# Reshaping a minibinder for a Thiodictyon diguanylate cyclase

The target was a diguanylate cyclase from Thiodictyon.

Target sequence: MLDPRPKVLVVEDNRTNVGILVGLLNEARARALPLAAMMLDIDHFKRVNDQYGHARGDEVLRRVADALRDQTDGRDLCARVGGEEFALLLAVADDSQAAARAERLRRHLAGVVLDTPRGPLSVTVSIGVSALTADCDSLDTLLAQADDRLYTAKRGGRNRVCAGA

Starting binder: SSKLMIVLIMILIAAGRADLMTIDELEWIIGLTEMLIRDLERKIANGQASPEIEEMLKLAKEIYEEYKEEYEKKKRRQ

Here is the predicted structure of the unmutated complex.
Amino acid sequence: MLDPRPKVLVVEDNRTNVGILVGLLNEARARALPLAAMMLDIDHFKRVNDQYGHARGDEVLRRVADALRDQTDGRDLCARVGGEEFALLLAVADDSQAAARAERLRRHLAGVVLDTPRGPLSVTVSIGVSALTADCDSLDTLLAQADDRLYTAKRGGRNRVCAGA
Amino acid sequence: SSKLMIVLIMILIAAGRADLMTIDELEWIIGLTEMLIRDLERKIANGQASPEIEEMLKLAKEIYEEYKEEYEKKKRRQ
């Protein structure tokens, strides 16, 4: 539990406090950083490869990556971290905002359709979400929570978001 | 852990486009990089040091300086 009261800082008149000021700013910045993590898996991706071949699976991966880029902006980071797994870091301040972003992303990705000789191919995604909070104040914890919630979303039936509260 | 490596890779990829980032975007990614450095230093302090973690920390500090340089350059143009 963090003390919510800001410290009073006197910068101009006290050179011996420069190190303390830098430390306080770094603490406040780290605690105030708007940050959420999402771990995203493409549902049943092995079935896509098995039924449509790896070329079509690669096309699904490219379309998902393109959709993720279209749905993110300059304070968002996105990377593929596994064969069908993606990670995002977003500049959002709380679980409610992060969950809303993830749900919009899930719905958008469900609308992505590839034309194939066997007919239209679409996929869904499962997403685990965590936001930086008073109880989640490190990158390790943030990412571990998102990963645990992704697992929960997959066990809960896939094609869903699992986020805080 | 491997999760912190994911963050490092994402920050590395973004660094290739740092000249296109706004001041607000640079401030955010500098904060993220500081958080990564803190987590890595915490692991070392807690007895979880490894050659991998030390190399990650070195690279994170180098990337941090690159972002700070771009940030200062953009602040000067204002």

Every structure and binding effect described here was computed, and none was measured.

## Along helix 2

The first mutant carried K43->Y in the binder's helix 2, where the lysine had formed a salt bridge with target D140. With this swap, predicted affinity slipped. The tyrosine lay against D140 and hydrogen-bonded to it, but the binder shifted, and its E34 lost a salt bridge to target R29. The cost may have come from that rearrangement more than from the tyrosine itself. The starting design remained the parent, the best design so far and the base for the next swap.

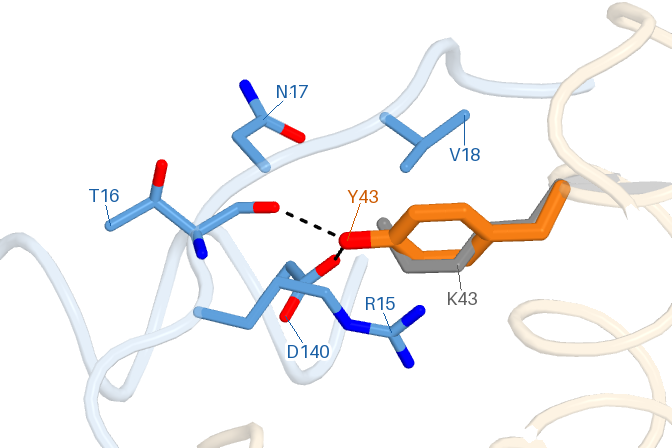
K43->Y with target R15, T16, N17, V18 and D140, the old binder overlaid on the new pose (old side chain gray, new one orange, target residues blue). The close-ups each come from a single predicted structure, whose polar contacts are dashed; some don't hold up in repeat predictions, and the text doesn't count them.

Next came R42->M, replacing an arginine that only grazed target S138. The takeaway was that modelled binding held steady. The pose moved and the methionine found no lasting partner, suggesting that this position contributed little. The parent was kept.

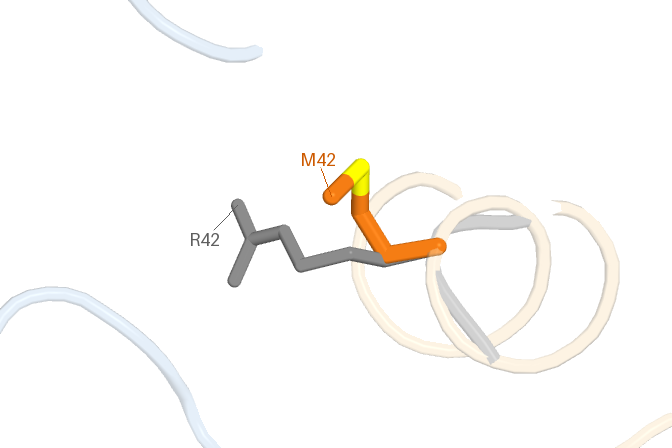
R42->M, with the old binder overlaid on the new pose and no target residue near enough to draw.

E34->N removed the binder glutamate that paired with target R29. The swap was predicted to leave complex formation unaffected. The asparagine made no stable contact, while the binder resettled and its V7 met target L143. The salt bridge was apparently dispensable, or the new packing made up for it. The swap was not adopted.

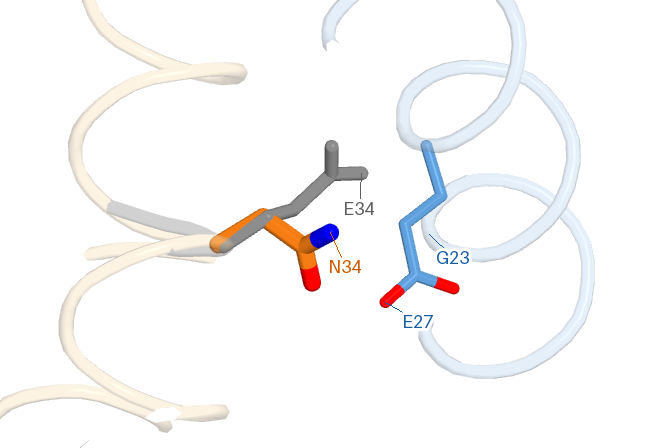
E34->N with target G23 and E27, the old binder overlaid on the new pose.

L32->R changed a binder leucine that nestled against target L35, L89 and L139. Set against the parent, this mutant was a far weaker binder in the prediction. It could not be placed reliably on the target, so its contacts were unknown. Most likely, a patch of leucines offered nothing to offset the cost of burying a charge. L32 stayed.

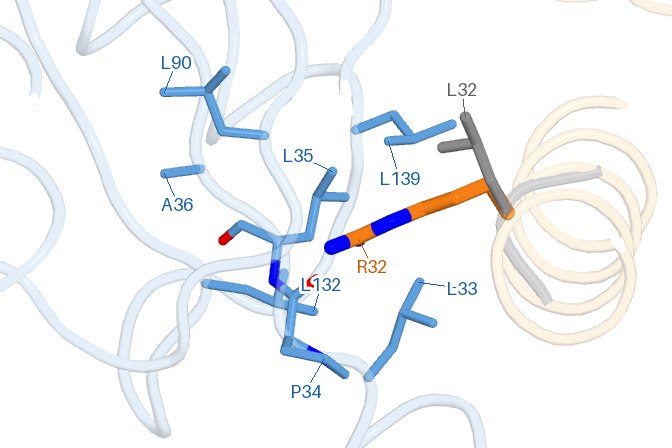
L32->R overlaid on the parent's pose, among target residues including L33, L35, L132 and L139.

## Around the target's 139–147 helix

In the binder's helix 1, K3->Y replaced a lysine that rested on target L143 and D147 and formed a salt bridge with the latter. The mutant was predicted to bind more avidly than the parent. The tyrosine kept both neighbors, hydrogen-bonded to D147 and also reached target A144. Its ring plausibly covered more of the helix while its hydroxyl preserved a polar link.

The pose also adjusted: target L139 gained packing from binder V7 and lost it from binder L32 and D39, and binder E34 parted from target R29. This mutant became the parent.

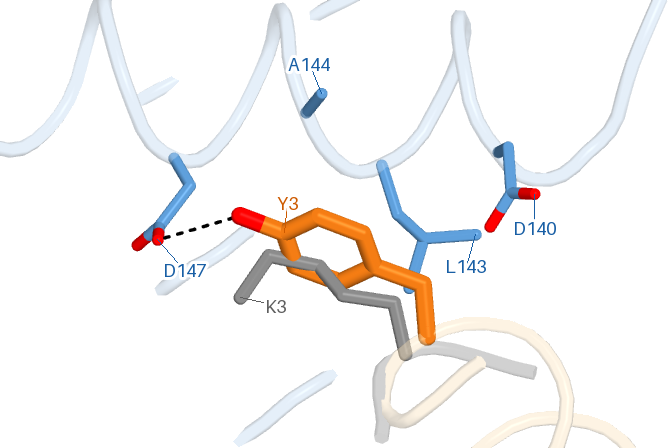
K3->Y beside target D140, L143, A144 and D147.

D39->H altered a helix 2 aspartate that touched target S138 and hydrogen-bonded to the backbone of target L139. Expected binding was far weaker than the parent's. No trustworthy pose emerged, but the parent's geometry suggested a reason. L139 begins a target helix, where exposed backbone NH groups welcome a small, negatively charged side chain. A bulkier, mostly neutral histidine would be a poor substitute. The aspartate was retained.

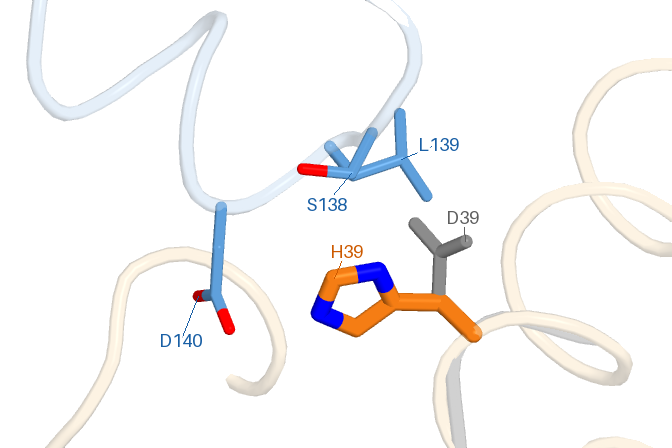
D39->H overlaid on the parent's pose, with target S138, L139 and D140.

## The target's sheet and nearby loops

M10->K swapped a helix 1 methionine that stretched across the target's strands, touching L77, C78, A79, A87, L88 and L89. With lysine there, predicted affinity fell steeply. The modelled complex was too uncertain to reveal new contacts. Lysine is long and flexible like methionine, but its charged tip was probably unwelcome on this largely nonpolar surface. The swap was dropped.

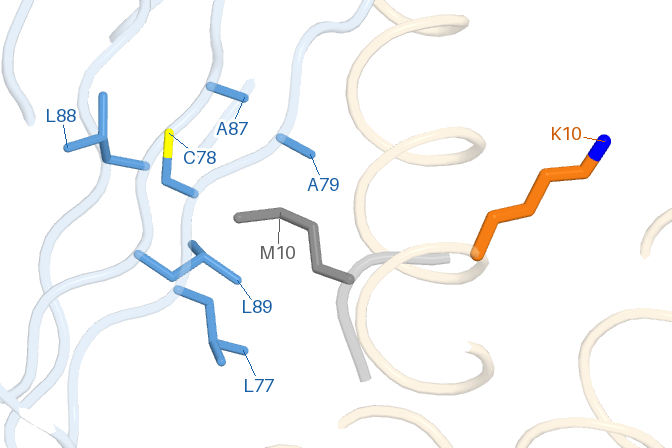
M10->K overlaid on the parent's pose, with target L77 to A79 and A87 to L89.

E25->S shortened a helix 2 residue that leaned on the target loop at G74 and R75. The upshot was that computed binding stayed about level. The serine exchanged that packing for a hydrogen bond to the G74 backbone, perhaps one modest interaction for another. The parent kept E25.

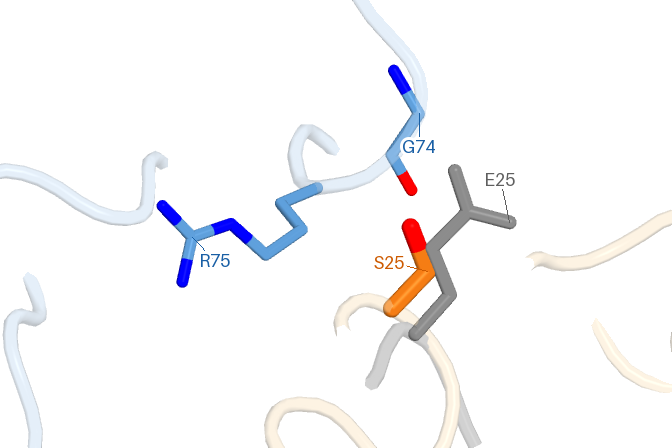
E25->S next to target G74 and R75.

M35->L changed a helix 2 methionine in contact with target L132, S138 and L139. The swap was predicted to favor complex formation. The new leucine held on to L132 and L139 but no longer touched S138, so added contacts did not explain the gain. Leucine suits helices and has less flexibility to lose on binding, which may have helped. It joined Y3 in the new parent.

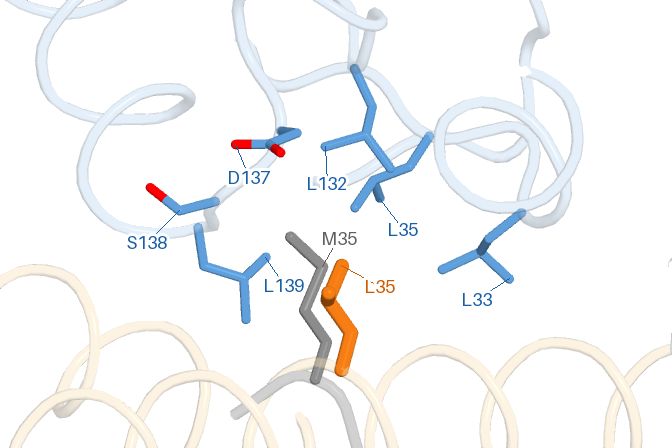
M35->L among target residues including L33, L35, L132, S138 and L139.

I13->Q replaced a helix 1 isoleucine that had no consistent contact with the target. Compared with the parent, the mutant was modelled as a stronger binder. The glutamine merely brushed target C78 and A79, while elsewhere binder R42 formed a salt bridge with target E27. These contacts did not settle the cause, though a polar residue may simply have suited the edge of the interface better than an unpartnered hydrophobic one. Q13 was carried forward with Y3 and L35.

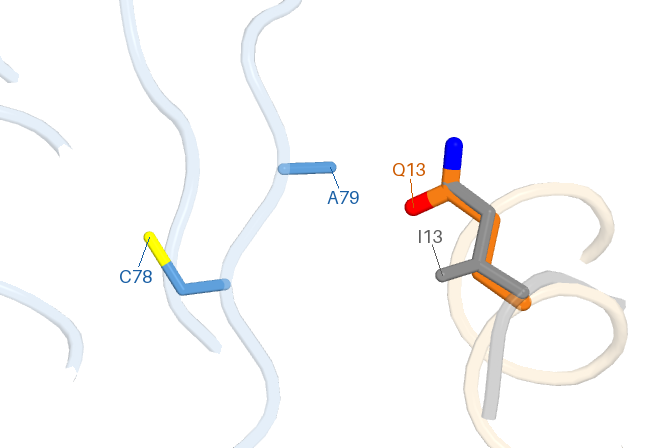
I13->Q near target C78 and A79.

## Target L139, D140 and their surroundings

L4->Q changed a helix 1 leucine that sat against target L139 and D140. This mutant was expected to bind far less avidly than the parent. The glutamine hydrogen-bonded to D140 but gave up the leucine's packing. Binder D39 picked up packing on L139, and binder R42 lost its bridge to target E27. A hydrogen bond was apparently poor compensation for nonpolar cover over L139, and L4 stayed.

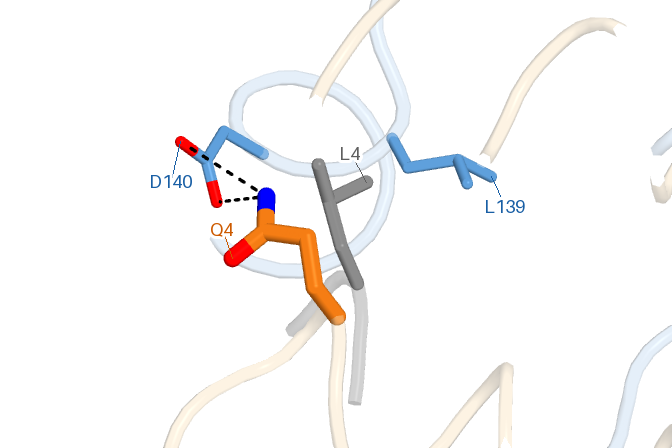
L4->Q beside target L139 and D140.

L35->E revisited the binder leucine that lay against target L132 and L139. For this mutant, expected binding was weaker than the parent's. The glutamate still reached L139 but not L132, and the bridge from binder R42 to target E27 disappeared. Taken with the methionine and leucine results, this suggested that the site preferred a nonpolar side chain able to meet both target leucines. The parent was unchanged.

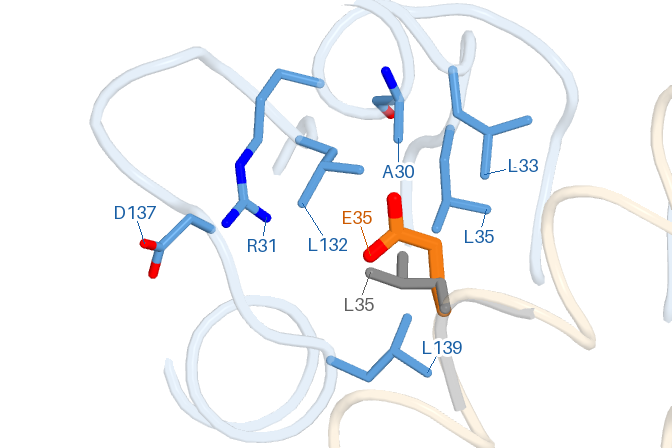
L35->E among target residues including L33, L132, D137 and L139.

R42->N replaced the binder arginine that now paired with target E27. With asparagine in its place, predicted affinity was preserved. The shorter, neutral side chain made no persistent contact. The salt bridge therefore seemed to be worth little, as is common for charge pairs exposed to water, and was an unlikely explanation for the effects at binder positions 13, 4 and 35. The parent retained R42.

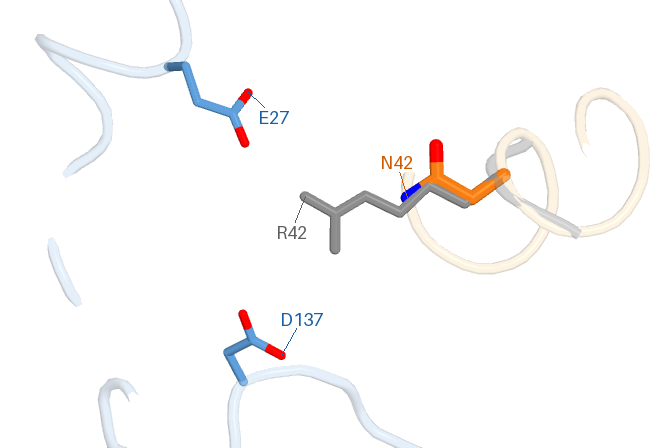
R42->N with target E27 and D137.

K43->Y was then made in the current parent, whose lysine still formed a salt bridge with target D140. This time, the takeaway was that modelled binding held steady. The tyrosine again lay against D140 and hydrogen-bonded to it, and binder R42 lost its pairing with target E27. The binder did not shift as it had before, so the same local chemistry may have been easier to accommodate in this background. The swap was not kept.

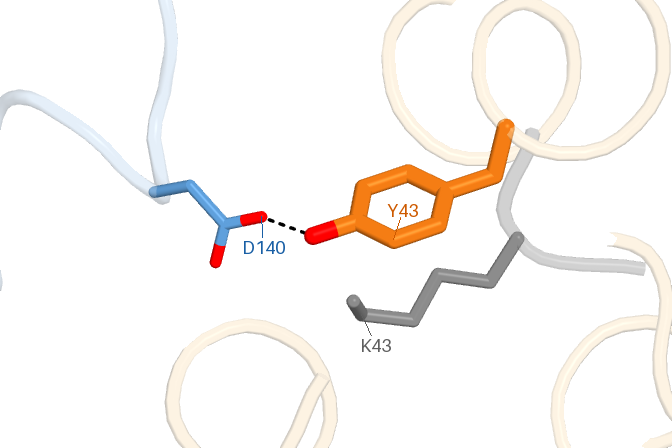
K43->Y beside target D140.

## The rim of the interface and helix 3

I6->V trimmed a helix 1 isoleucine that touched target V81. The prediction was that complex formation would be unaffected. Valine reached V81 too, suggesting that isoleucine's extra carbon was not needed for this small hydrophobic contact. I6 remained in the parent.

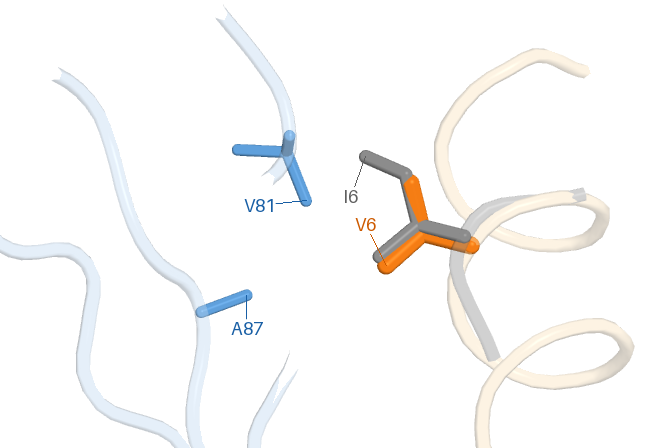
I6->V with target V81 and A87.

Y64->H changed a tyrosine in the binder's helix 3 that had no regular partner on the target. Set against the parent, the mutant was computed to be an equivalent binder. The histidine found no partner either, consistent with a position outside the binding surface. The parent stood.

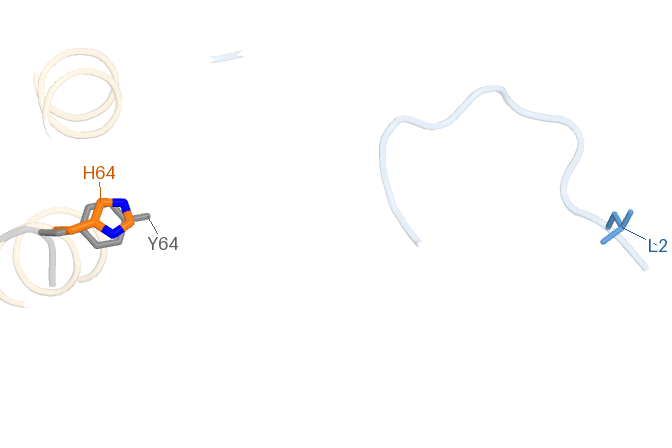
Y64->H with target L2.

Q13->D replaced the binder glutamine that skimmed target C78 and A79. The mutant was predicted to bind about as avidly as the parent. The aspartate made no sustained contact, so the glutamine's light touch seemed unimportant. This supported the idea that the earlier gain came from exchanging isoleucine for something polar. Q13 was kept.

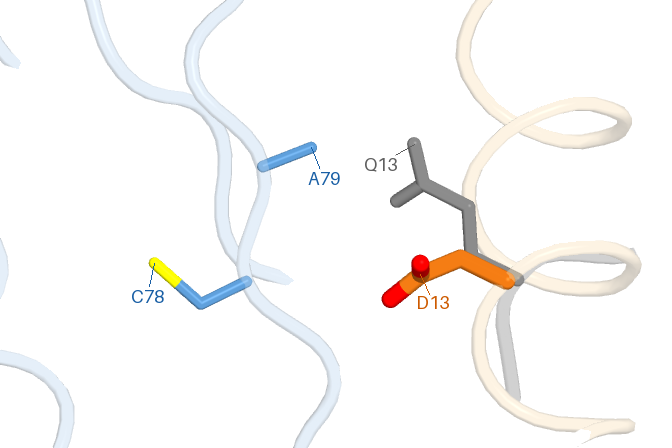
Q13->D near target C78 and A79.

R42->K put a different positive residue at the binder position that paired with target E27. Expected binding was on par with the parent's. The lysine maintained the salt bridge, but asparagine had fared similarly without it, so the position appeared broadly tolerant. The swap was not adopted.

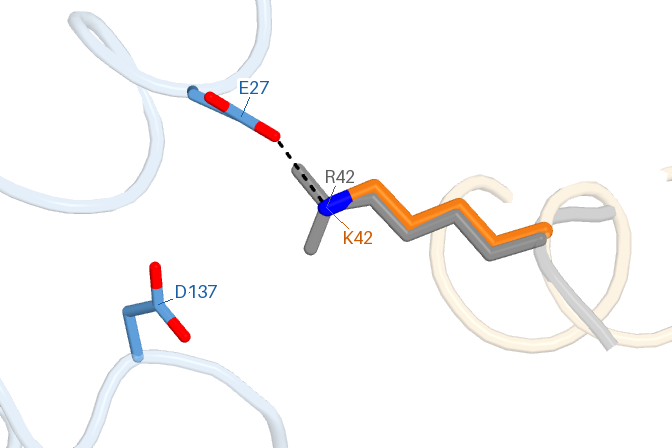
R42->K with target E27 and D137.

## The whole interface

The best design carried K3->Y, I13->Q and M35->L. It was predicted to bind far better than the starting binder, and its interface was modelled with confidence.

Final binder: SSYLMIVLIMILQAAGRADLMTIDELEWIIGLTELLIRDLERKIANGQASPEIEEMLKLAKEIYEEYKEEYEKKKRRQ

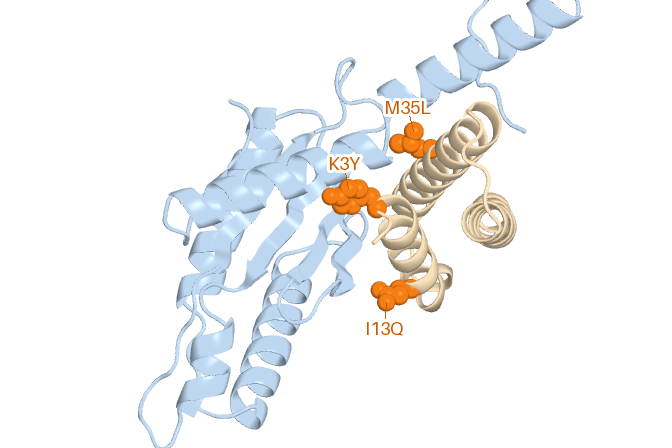
The final complex, with the target in pale blue, the binder in pale orange and the side chains that differ from the start as orange spheres.

Above all, the predictions favored a nonpolar binder face over the target's sheet and neighboring leucines. Binder M10 spanned the strands, L32 met target L35 and L89, and binder L4 and L35 gathered around target L139. Charged swaps at positions 10, 32 and 35, and glutamine at position 4, all weakened predicted binding, making these the kinds of change to avoid. At position 35, leucine was preferred to methionine. Binder W28 also packed broadly and hydrogen-bonded to the backbone of target P34, while binder V7, I29 and L36 added nonpolar contacts, though none of these was varied.

Around that face, the predictions favored tyrosine over lysine at binder position 3, lying along target L143 and A144 and hydrogen-bonding to D147. They strongly preferred aspartate to histidine at position 39, facing the backbone at the start of the same target helix, and favored a polar residue over isoleucine at position 13. Binder positions 6, 25, 34, 42 and 64 tolerated the swaps tried, while lysine was the safer choice at 43. Overall, the predictions favored keeping the hydrophobic center and the D39 backbone hydrogen bond intact, and gave little reward for salt bridges at the rim.